Antibody Binder Design Against a Ferredoxin-Type Domain

Target, 4Fe-4S ferredoxin-type domain-containing protein from Deltaproteobacteria bacterium (possibly one domain of it): MLRKEILIFSERCCGCLLCELICSATNRNAFSPEEAFISVRPDPRGAYFTVQRKEGCKGCGRCVEACPTGALVFEEAA

Starting antibody, heavy and light variable domains, each numbered sequentially from its own first residue: VH: EVQLVESGGGLVRPGRSLRLSCTVSGFTFSNYSMSWVRQAPGKGLEWISFIRTKKKGGTKEYAASVKGRFTISRDDSKNIAYLQMNSLKTEDTAVYYCTREEKRKSWKYPYYIMDVWGQGTTVTVSS VL: DIQMTQSPSSLSASVGDRVTITCRTSQDILRFLAWYQQKPGKAPKLLIFDASRLETGVPSRFSGSGSGTVFTLTISSLQPEDFAAYYCQQDLYWPPTFGQGTRLEIK

Computed backbone of the complex, before any changes:
């Protein structure tokens, strides 16, 4: 029930994985990127990354806060 | 000069209806979301309703305490926001403020702030 | 709903004093917190948004800090016009919620 929506602009992602680390630390009590509710993978068709939110993400926004490039942002929910 | 002026308050009996108006001036009303916030005598602030700009879909939100009884609306051509209050209860007794919600944006975050408030209109629901 | 708990609920202080008001939230709200001032019989007035950013026209003696679940409003040197009620408010979740208020009175 957020007033804001997490938007993903994968073309801005630098591949640093801070979002995965902070998400797993915050929501799983572990520094385990594979257990995060967000994933970053190299895009096989381009020289950039694919960023996706997984099932179970409650939209806490720590990944938005940690992201240095603006690949993850909050916007007004539609 | 930016102004919000509420009107339509009064004394009503429980179960009756009342319509509040918020007349705005000094800004382009159609560009702003609006909220109603109330304050019971001697109590704190309670947000009760929100209406988004028509450009962004005109969506409405309500506090659980008023949902199903109150209806927010807006007429952008008249620069008026409305709050229709049906099935009024004694616990609805309060000063009702309309407020402008301004979206401010950093590069990652929108902020919704209630930057301008009216002076309020008093609604008393009493048997 | 996000519970917003202010401490203290009321406070007496003298002109020139440094005052700190705390707002605690029941969930992480990042930095989406605003502070409002309300004088008796008047509408609330926005002081601070984004936890620490002063609204235009607000004196620099007001400051805000915090993130996550604990936030503070500080008045560095209290002036006679600062005696009022103060409310914190979160805007991350529906419904927006306010703290119960802190009444700041002259000693």
């Amino acid at each position: 029930m957020l007033r804001k929506e997490i938007l993903i602009f994968s073309e801005r992602c630098c591949g640093c994985l801070l979002c995965e680390l902070i998400c797993s630390a915050t929501n799983r009590n572990a520094f385990s990127p594979e257990e995060a509710f967000i994933s970053v993978r190299p895009d096989p068709r381009g020289a950039y990354f694919t960023v996706q939110r997984k099932e179970g993400c409650k939209g806490c926004g720590r990944c938005v806060e940690a992201c240095p490039t603006g690949a993850l942002v909050f916007e007004e929910a539609a | 000069e930016v102004q919000l002026v509420e009107s339509g308050g009064g004394l009503v009996r429980p179960g009756r209806s009342l319509r509040l108006s918020c007349t705005v001036s000094g800004f382009t009303f159609s560009n702003y979301s609006m909220s109603w916030v109330r304050q019971a005598p001697g109590k704190g602030l309670e947000w009760i309703s929100f209406i988004r700009t028509k450009k962004k879909g005109g969506t409405k939100e309500y506090a659980a305490s008023v949902k199903g009884r109150f209806t927010i609306s807006r007429d952008d051509s008249k620069n008026i926001a409305y709050l229709q209050m049906n099935s009024l209860k004694t616990e609805d007794t309060a000063v009702y403020y309309c407020t402008r919600e301004e979206k401010r944006k950093s590069w990652k975050y929108p902020y919704y702030i209630m930057d301008v408030w009216g002076q309020g209109t008093t609604v008393t629901v009493s048997s | 709903d996000i519970q917003m708990t202010q401490s203290p609920s009321s406070l007496s202080a003298s002109v020139g004093d440094r005052v700190t008001i705390t707002c605690r939230t029941s969930q992480d709200i990042l930095r989406f917190l605003a502070w409002y001032q309300q004088k008796p019989g008047k509408a609330p007035k926005l002081l601070i948004f984004d936890a620490s950013r002063l609204e235009t026209g607000v004196p620099s003696r007001f400051s805000g800090s915090g993130s996550g679940t604990v936030f503070t409003l500080t008045i560095s040197s209290l002036q006679p016009e600062d005696f009022a009620a103060y409310y914190c408010q979160q805007d991350l979740y529906w419904p927006p919620t306010f703290g119960q208020g802190t009444r700041l009175e002259i000693k």

Every structure and every verdict on binding below comes from computation; none has been measured in a laboratory.

1. Problem: Which better describes the light F32V variant: a stronger binder than the parent (the best design so far), or a weaker one?
Solution: A weaker one, by prediction, so the parent stays as it is. Light F32 sits in CDR-L1, where its ring is modelled packing against the target's K4 and F74. With valine there, the model finds no placement of the antibody it can trust, so no contact can be credited to the new residue. Valine is smaller and has no aromatic ring, and the likely reason is that it fills this spot less well.

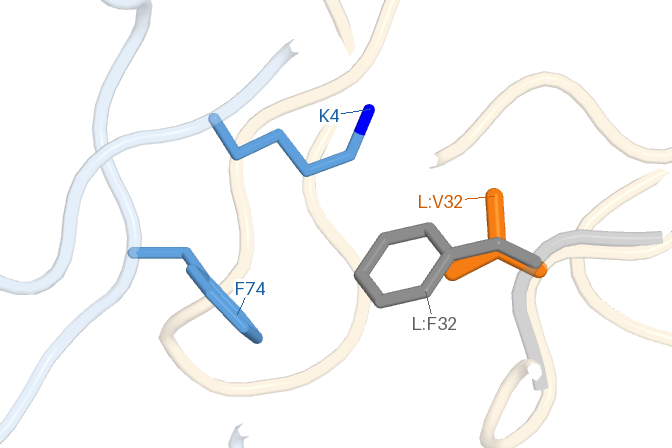
Light F32V, with the old side chain in gray, the new one in orange and target residues K4 and F74 in blue, the variant laid onto the earlier design's pose. The close-ups each come from a single predicted structure, whose polar contacts are dashed; the text goes by what most predictions agree on, which may be fewer bonds.

2. Problem: Is the light L30G variant better, worse, or the same as the parent for binding the target?
Solution: Worse, the predictions say, and the parent is kept. Light L30, also in CDR-L1, packs on the target's G61, R62 and F74 in the parent. After the substitution the modelled complex loses its definition, and glycine has no dependable contact to show. Glycine has no side chain beyond a hydrogen, so the loss of leucine's greasy surface probably matters here.

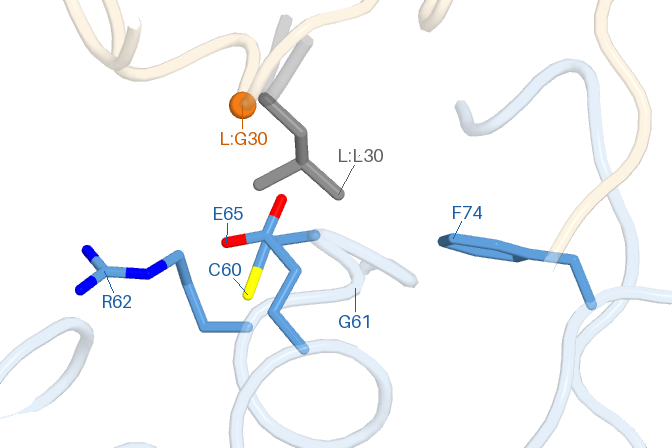
Light L30G beside target residues C60, G61, R62, E65 and F74.

3. Problem: Should heavy E101L + K108S + Y112R be avoided?
Solution: Yes, predicted binding drops, and none of the three is carried forward. All sit in CDR-H3. In the parent, heavy E101 forms a salt bridge with the target's R3. Heavy K108 reaches the backbone of target V64, E65 and C67 with its side chain, packs on V73, and pairs backbone to backbone with F74. Heavy Y112 packs on R3, K4 and E76 and hydrogen-bonds to E76. None of these contacts can be relied on in the variant. E101L gives up a charge that suits R3, and Y112R puts a positive charge near two others, so charge may be part of the trouble. The three came together, so no one of them can be blamed.

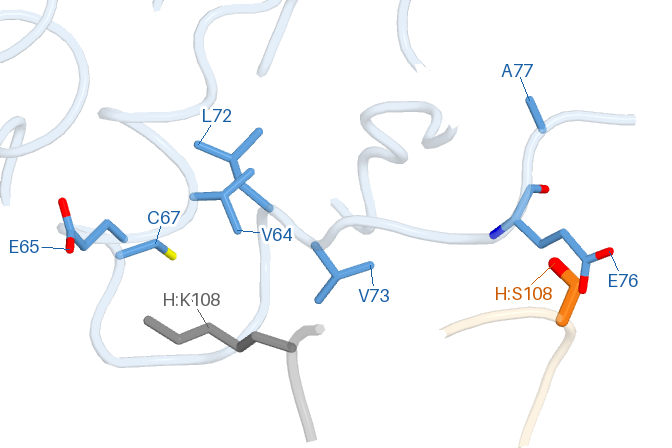
Heavy K108S near target residues V64, E65, C67, L72, V73, E76 and A77, the variant laid onto the earlier design's pose.

4. Problem: What happens to binding if we go with heavy F50Y + heavy R52T + light L92V?
Solution: It is expected to get weaker, and the parent is unchanged. Heavy F50, in CDR-H2, only grazes the target's R3. Its neighbor heavy R52 does more, with a salt bridge to target E76 and a side-chain hydrogen bond to the backbone of A77. Light L92, in CDR-L3, packs on target L2 and pairs backbone to backbone with R3. The variant yields no dependable pose in which to look for replacements. Threonine is short and uncharged, so it cannot keep arginine's salt bridge, which may contribute, but the three substitutions are not separated.

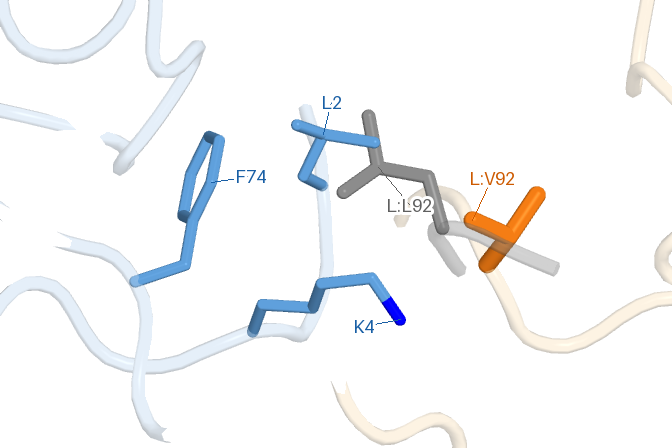
Light L92V beside target residues L2, K4 and F74.

5. Problem: What is the effect of heavy K108E + light F32Y + light Y93L on binding to the target?
Solution: Negative, as predicted, and the parent stands. The parent's heavy K108 side chain hydrogen-bonds to the backbone of target V64, E65 and C67, while light F32 packs on K4 and F74 and light Y93, in CDR-L3, packs on L2. The model cannot place the variant with confidence, so all three sets of contacts lose their support. K108E swaps a positive charge for a negative one near the target's own E65, a plausible source of repulsion. Tyrosine at light 32 keeps the ring but adds a polar group, and leucine at light 93 loses a ring. Their shares cannot be told apart.

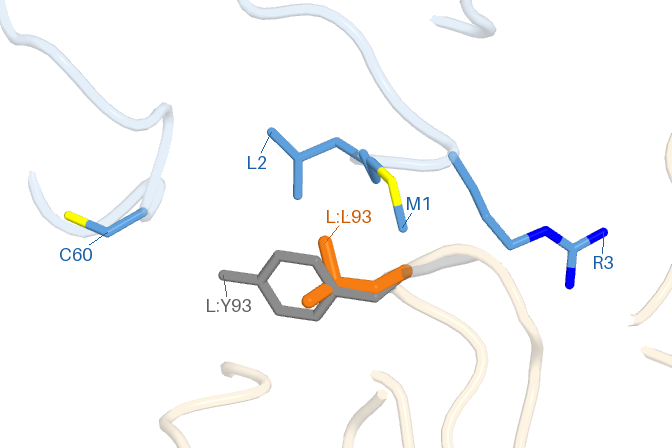
Light Y93L near target residues M1, L2, R3 and C60, the variant laid onto the earlier design's pose.

6. Problem: Is the light L92T variant a stronger binder than the parent, or a weaker one?
Solution: A weaker one, according to the model, so leucine remains. In the parent, light L92 packs on target L2 and shares a backbone-to-backbone hydrogen bond with R3. The threonine version has no reliable modelled interface. Threonine is smaller and more polar than leucine, so a poorer fit against the greasy L2 is one possible reason.

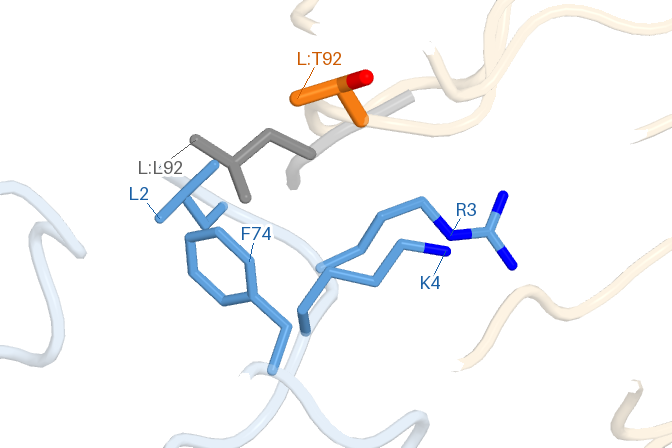
Light L92T beside target residues L2, R3, K4 and F74.

7. Problem: Is the light L92I variant better, worse, or the same as the parent for binding the target?
Solution: Worse, in the computed ranking, and the parent carries on unaltered. The starting contacts are the same as before: packing on target L2 and backbone pairing with R3. Again the model cannot settle on a pose. Isoleucine is as greasy as leucine and equal in size, so neither property accounts for the result, and the contacts do not explain it.

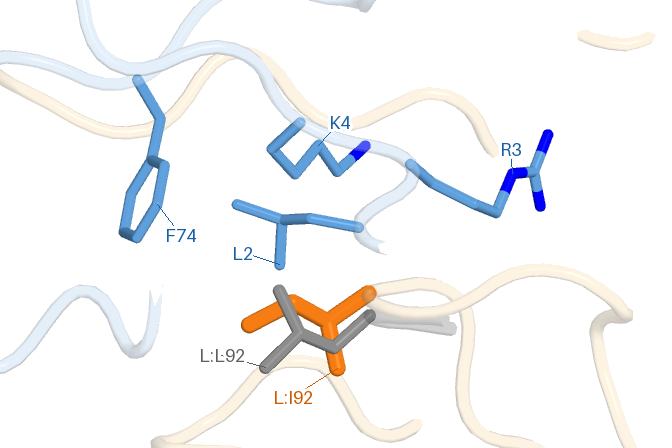
Light L92I beside target residues L2, R3, K4 and F74.

8. Problem: Should heavy P110L be avoided?
Solution: No, it is predicted to boost binding by a large margin, and it becomes part of the new parent. Heavy P110, in CDR-H3, packs on target K4, F74 and E75. Leucine in its place packs on F74, E75 and E76, and its backbone hydrogen-bonds to K4. Nearby, heavy K108 now packs on V64, while heavy W107 loses its packing on G70 and heavy Y109 its packing on V64. Leucine has a larger greasy side chain and a less restricted backbone than proline, and either or both may help at this edge of the target.

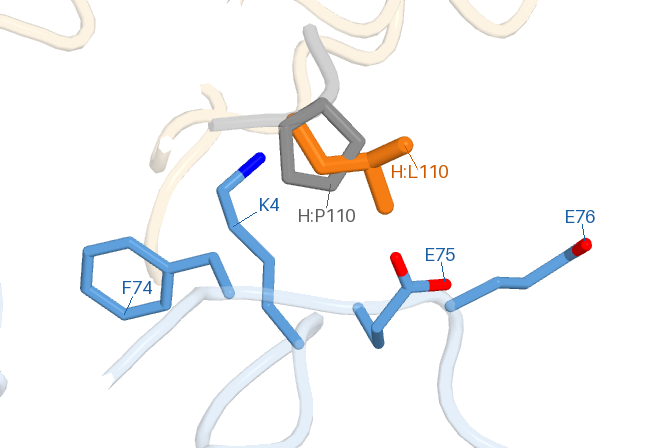
Heavy P110L beside target residues K4, F74, E75 and E76.

9. Problem: What happens to binding if we go with light L92I, now in the parent that carries heavy L110?
Solution: Nothing much; predicted binding is roughly unchanged, and the parent keeps leucine. Light L92 now packs on target L2 and K4 and pairs backbone to backbone with R3, and isoleucine reproduces all of it. That fits two side chains of equal size and similar greasiness. The same substitution ranked worse in the starting design, so the verdict on a residue can depend on the rest of the interface.

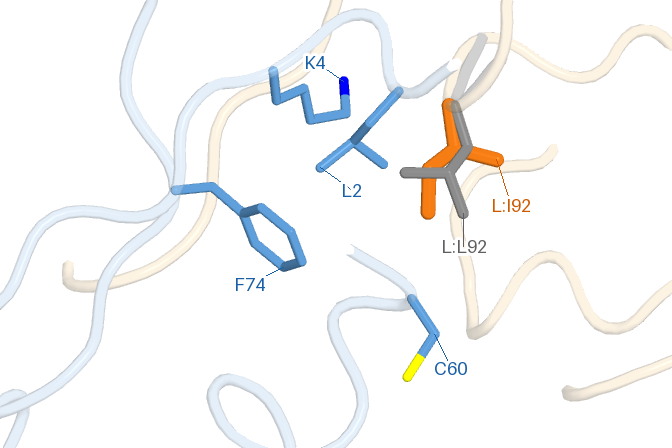
Light L92I beside target residues L2, K4, C60 and F74.

10. Problem: What is the effect of heavy K56S + heavy T59L + light L30M on binding to the target?
Solution: Neutral, by prediction, and none of the three is adopted. In CDR-H2, heavy K56 packs on target E76, and serine hydrogen-bonds to it instead. Heavy T59 just brushes A78, and leucine there finds no steady partner. In CDR-L1, light M30 keeps every contact of L30, on G61, R62, E65 and F74. Heavy R52 trades its salt bridge with E76 for packing. Methionine is long and greasy like leucine, which may be why light 30 accepts it, though the combined result could hide small opposing effects.

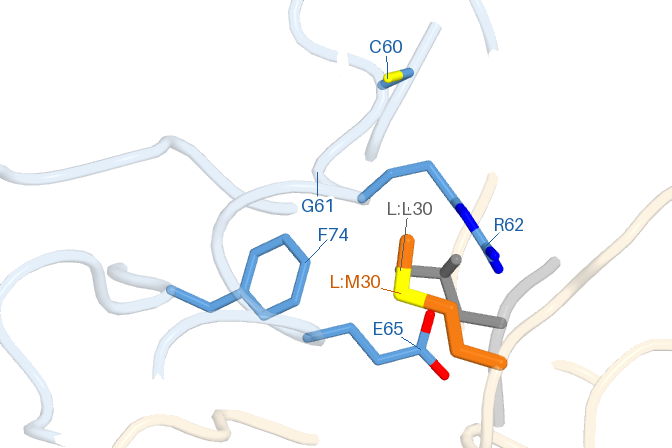
Light L30M beside target residues C60, G61, R62, E65 and F74.

11. Problem: Which better describes the heavy R52Y + light D28Q + light L92Y variant: a stronger binder than the parent, or a weaker one?
Solution: Neither; it is modelled as binding about equally well, and the parent stays. Heavy Y52 gives up arginine's salt bridge with target E76 and touches E76 and A77 only lightly, but heavy K56 picks up a salt bridge with E76. Light Q28 loses the aspartate's salt bridge with R62 and hydrogen-bonds to the backbone of C60. Light Y92 keeps L92's contacts, adds packing on C60 and F74, and hydrogen-bonds to the backbone of G59, C60 and G61. The losses and gains may offset one another, but the joint test cannot say how much each weighs.

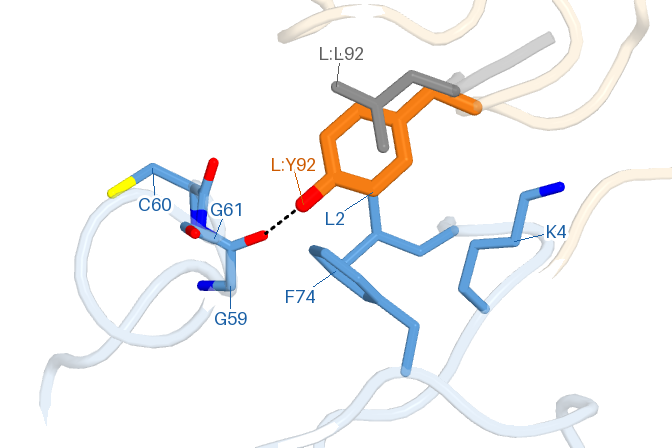
Light L92Y beside target residues L2, K4, G59, C60, G61 and F74.

12. Problem: Is the heavy K103L variant better, worse, or the same as the parent for binding the target?
Solution: Better, the predictions indicate, and leucine joins the parent. Heavy K103, in CDR-H3, packs on target E76 and forms a salt bridge with it. Leucine retains the packing but, having no charge, not the salt bridge. Meanwhile heavy K56 gains a salt bridge with E76, and heavy R52 packs on it. The likely reading is that E76 is already well supplied with positive charge from CDR-H2, so the lysine at 103 can be spared.

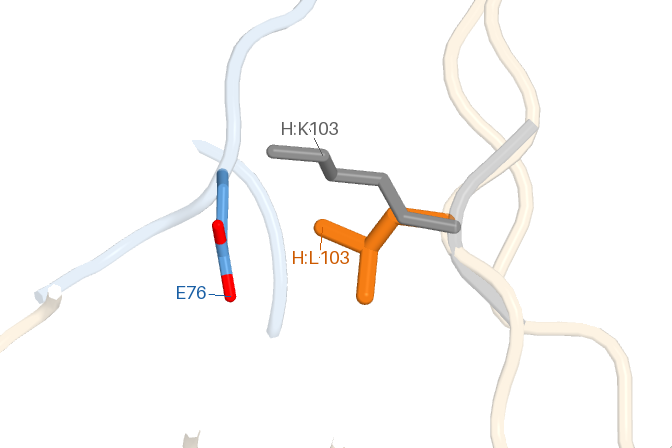
Heavy K103L beside target residue E76.

13. Problem: Should light P96V be avoided?
Solution: Not necessarily; it is predicted to be neutral, and the parent keeps its proline. Light P96, in CDR-L3, packs on the target's R3, and valine does the same. Both are small, uncharged side chains, which may be why the exchange makes so little difference.

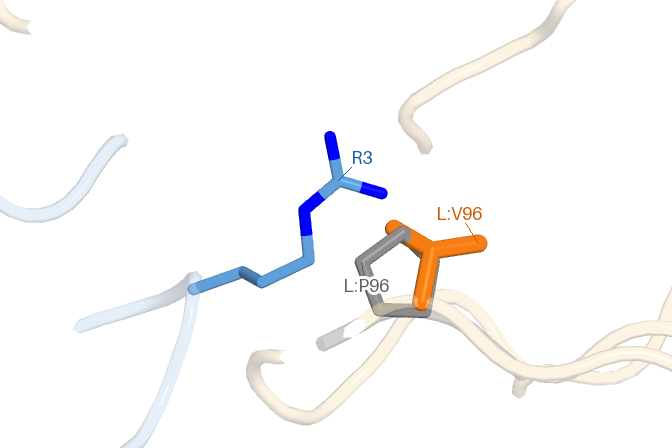
Light P96V beside target residue R3.

14. Problem: What happens to binding if we go with heavy Y112E?
Solution: Little, on the model's reckoning; binding is about the same, and the substitution is not carried forward. Heavy Y112 packs on target R3 and K4 and hydrogen-bonds to the backbone of R3. Glutamate still packs on R3 and forms salt bridges with both R3 and K4, as its negative charge would suggest. Elsewhere heavy R52 packs on A77 and light D91 gains a backbone hydrogen bond to K4, but heavy K56 exchanges its salt bridge with E76 for packing, and light W94 no longer packs on M1. These losses may cancel the gain in charge pairing.

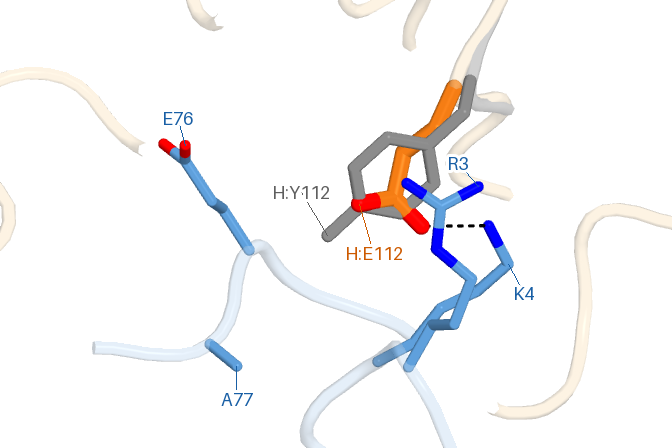
Heavy Y112E beside target residues R3, K4, E76 and A77.

15. Problem: What is the effect of heavy Y111F + heavy Y112E + light Y93F on binding to the target?
Solution: Positive, as computed, and all three enter the parent. Heavy E112 again makes salt bridges with target R3 and K4. Heavy F111 brushes K4 just as Y111 does. Light F93 keeps the packing on L2 and adds C60, which suits a ring without a polar group. On the debit side, heavy K56 loses its salt bridge with E76, light W94 its packing on M1, and light D28 now lies near the like-charged E65. Y112E alone is neutral in the same parent, so the gain needs Y111F, Y93F or the combination, and which of these is unresolved.

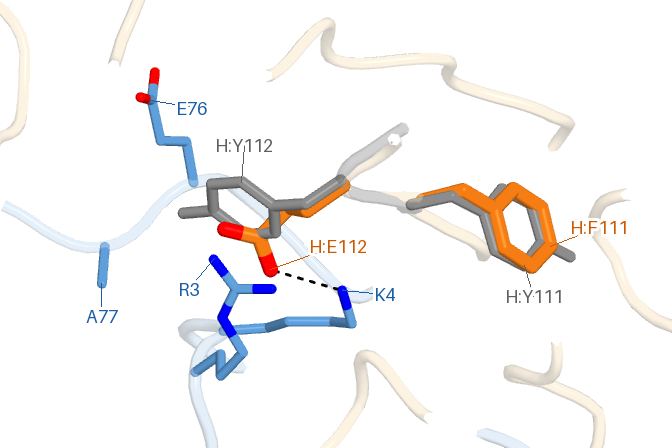
Heavy Y112E and heavy Y111F beside target residues R3, K4, E76 and A77.

16. Problem: Is the heavy F111P variant a stronger binder than the parent, or a weaker one?
Solution: Neither; its predicted binding is equivalent, and phenylalanine stays. Heavy F111 makes only slight contact with the target's K4, and so does proline. A side chain that touches so little probably has little to lose.

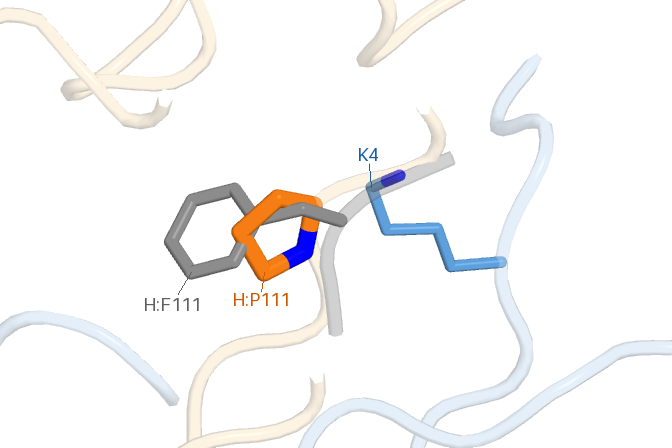
Heavy F111P beside target residue K4.

17. Problem: Is the light L92W variant better, worse, or the same as the parent for binding the target?
Solution: Worse, and by a large margin in the predictions, so the parent keeps leucine. Light L92 here packs on target L2, K4 and F74 and pairs backbone to backbone with R3. With tryptophan the model no longer produces a trustworthy complex. Tryptophan is much bulkier than leucine and may not fit, although tyrosine was tolerated here in an earlier parent, alongside two other substitutions.

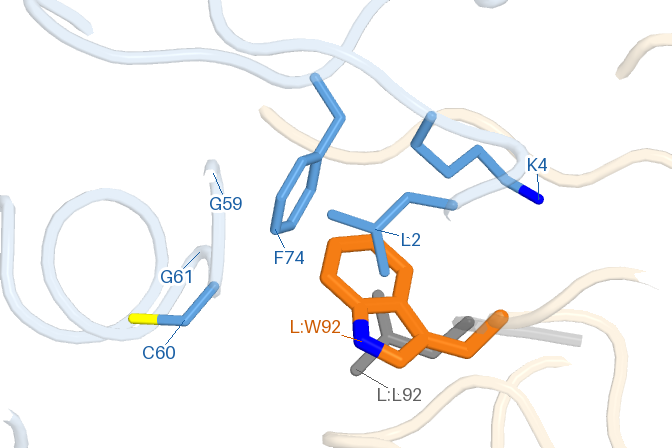
Light L92W beside target residues L2, K4, G59, C60, G61 and F74.

The best design overall is the parent that emerges from variant 15. It differs from the start by heavy K103L + P110L + Y111F + Y112E and light Y93F, and is predicted to bind far better than the starting antibody.

Final antibody, heavy and light variable domains: VH: EVQLVESGGGLVRPGRSLRLSCTVSGFTFSNYSMSWVRQAPGKGLEWISFIRTKKKGGTKEYAASVKGRFTISRDDSKNIAYLQMNSLKTEDTAVYYCTREELRKSWKYLFEIMDVWGQGTTVTVSS VL: DIQMTQSPSSLSASVGDRVTITCRTSQDILRFLAWYQQKPGKAPKLLIFDASRLETGVPSRFSGSGSGTVFTLTISSLQPEDFAAYYCQQDLFWPPTFGQGTRLEIK

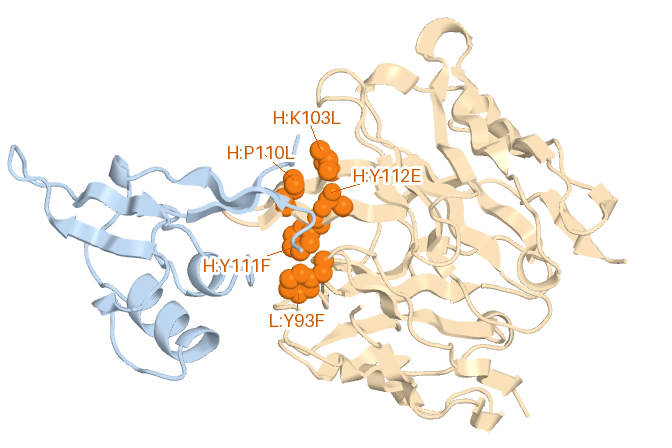
The whole final complex, target in pale blue and binder in pale orange, with the side chains that differ from the start shown as orange spheres.

What this target wants from a binder

The predictions favor a greasy CDR-H3 residue at heavy 110, where leucine in place of proline gives the largest single gain, against target F74, E75 and E76. They favor leucine over lysine at heavy 103, provided CDR-H2 still offers positive charge to E76 through R52 and K56. Heavy 112 lies by the target's R3 and K4. Glutamate suits that pair on charge but is only neutral alone, and arginine appears only in a losing trio. Heavy K108 is best left as lysine, since serine and glutamate both appear in weakened variants, though never alone. Heavy 111 matters little.

On the light chain, position 30 wants a greasy side chain: leucine works, methionine seems tolerated, and glycine fails. Position 32 favors phenylalanine over valine, with tyrosine doubtful. Leucine is the safest choice at 92, where tryptophan does badly and the verdict on isoleucine changes with the parent. Phenylalanine at 93 belongs to a winning trio, but its own share is unknown.

What to avoid, on these predictions, is emptying the greasy contacts around target L2 and F74, crowding light 92, or placing negative charge at heavy 108, near E65.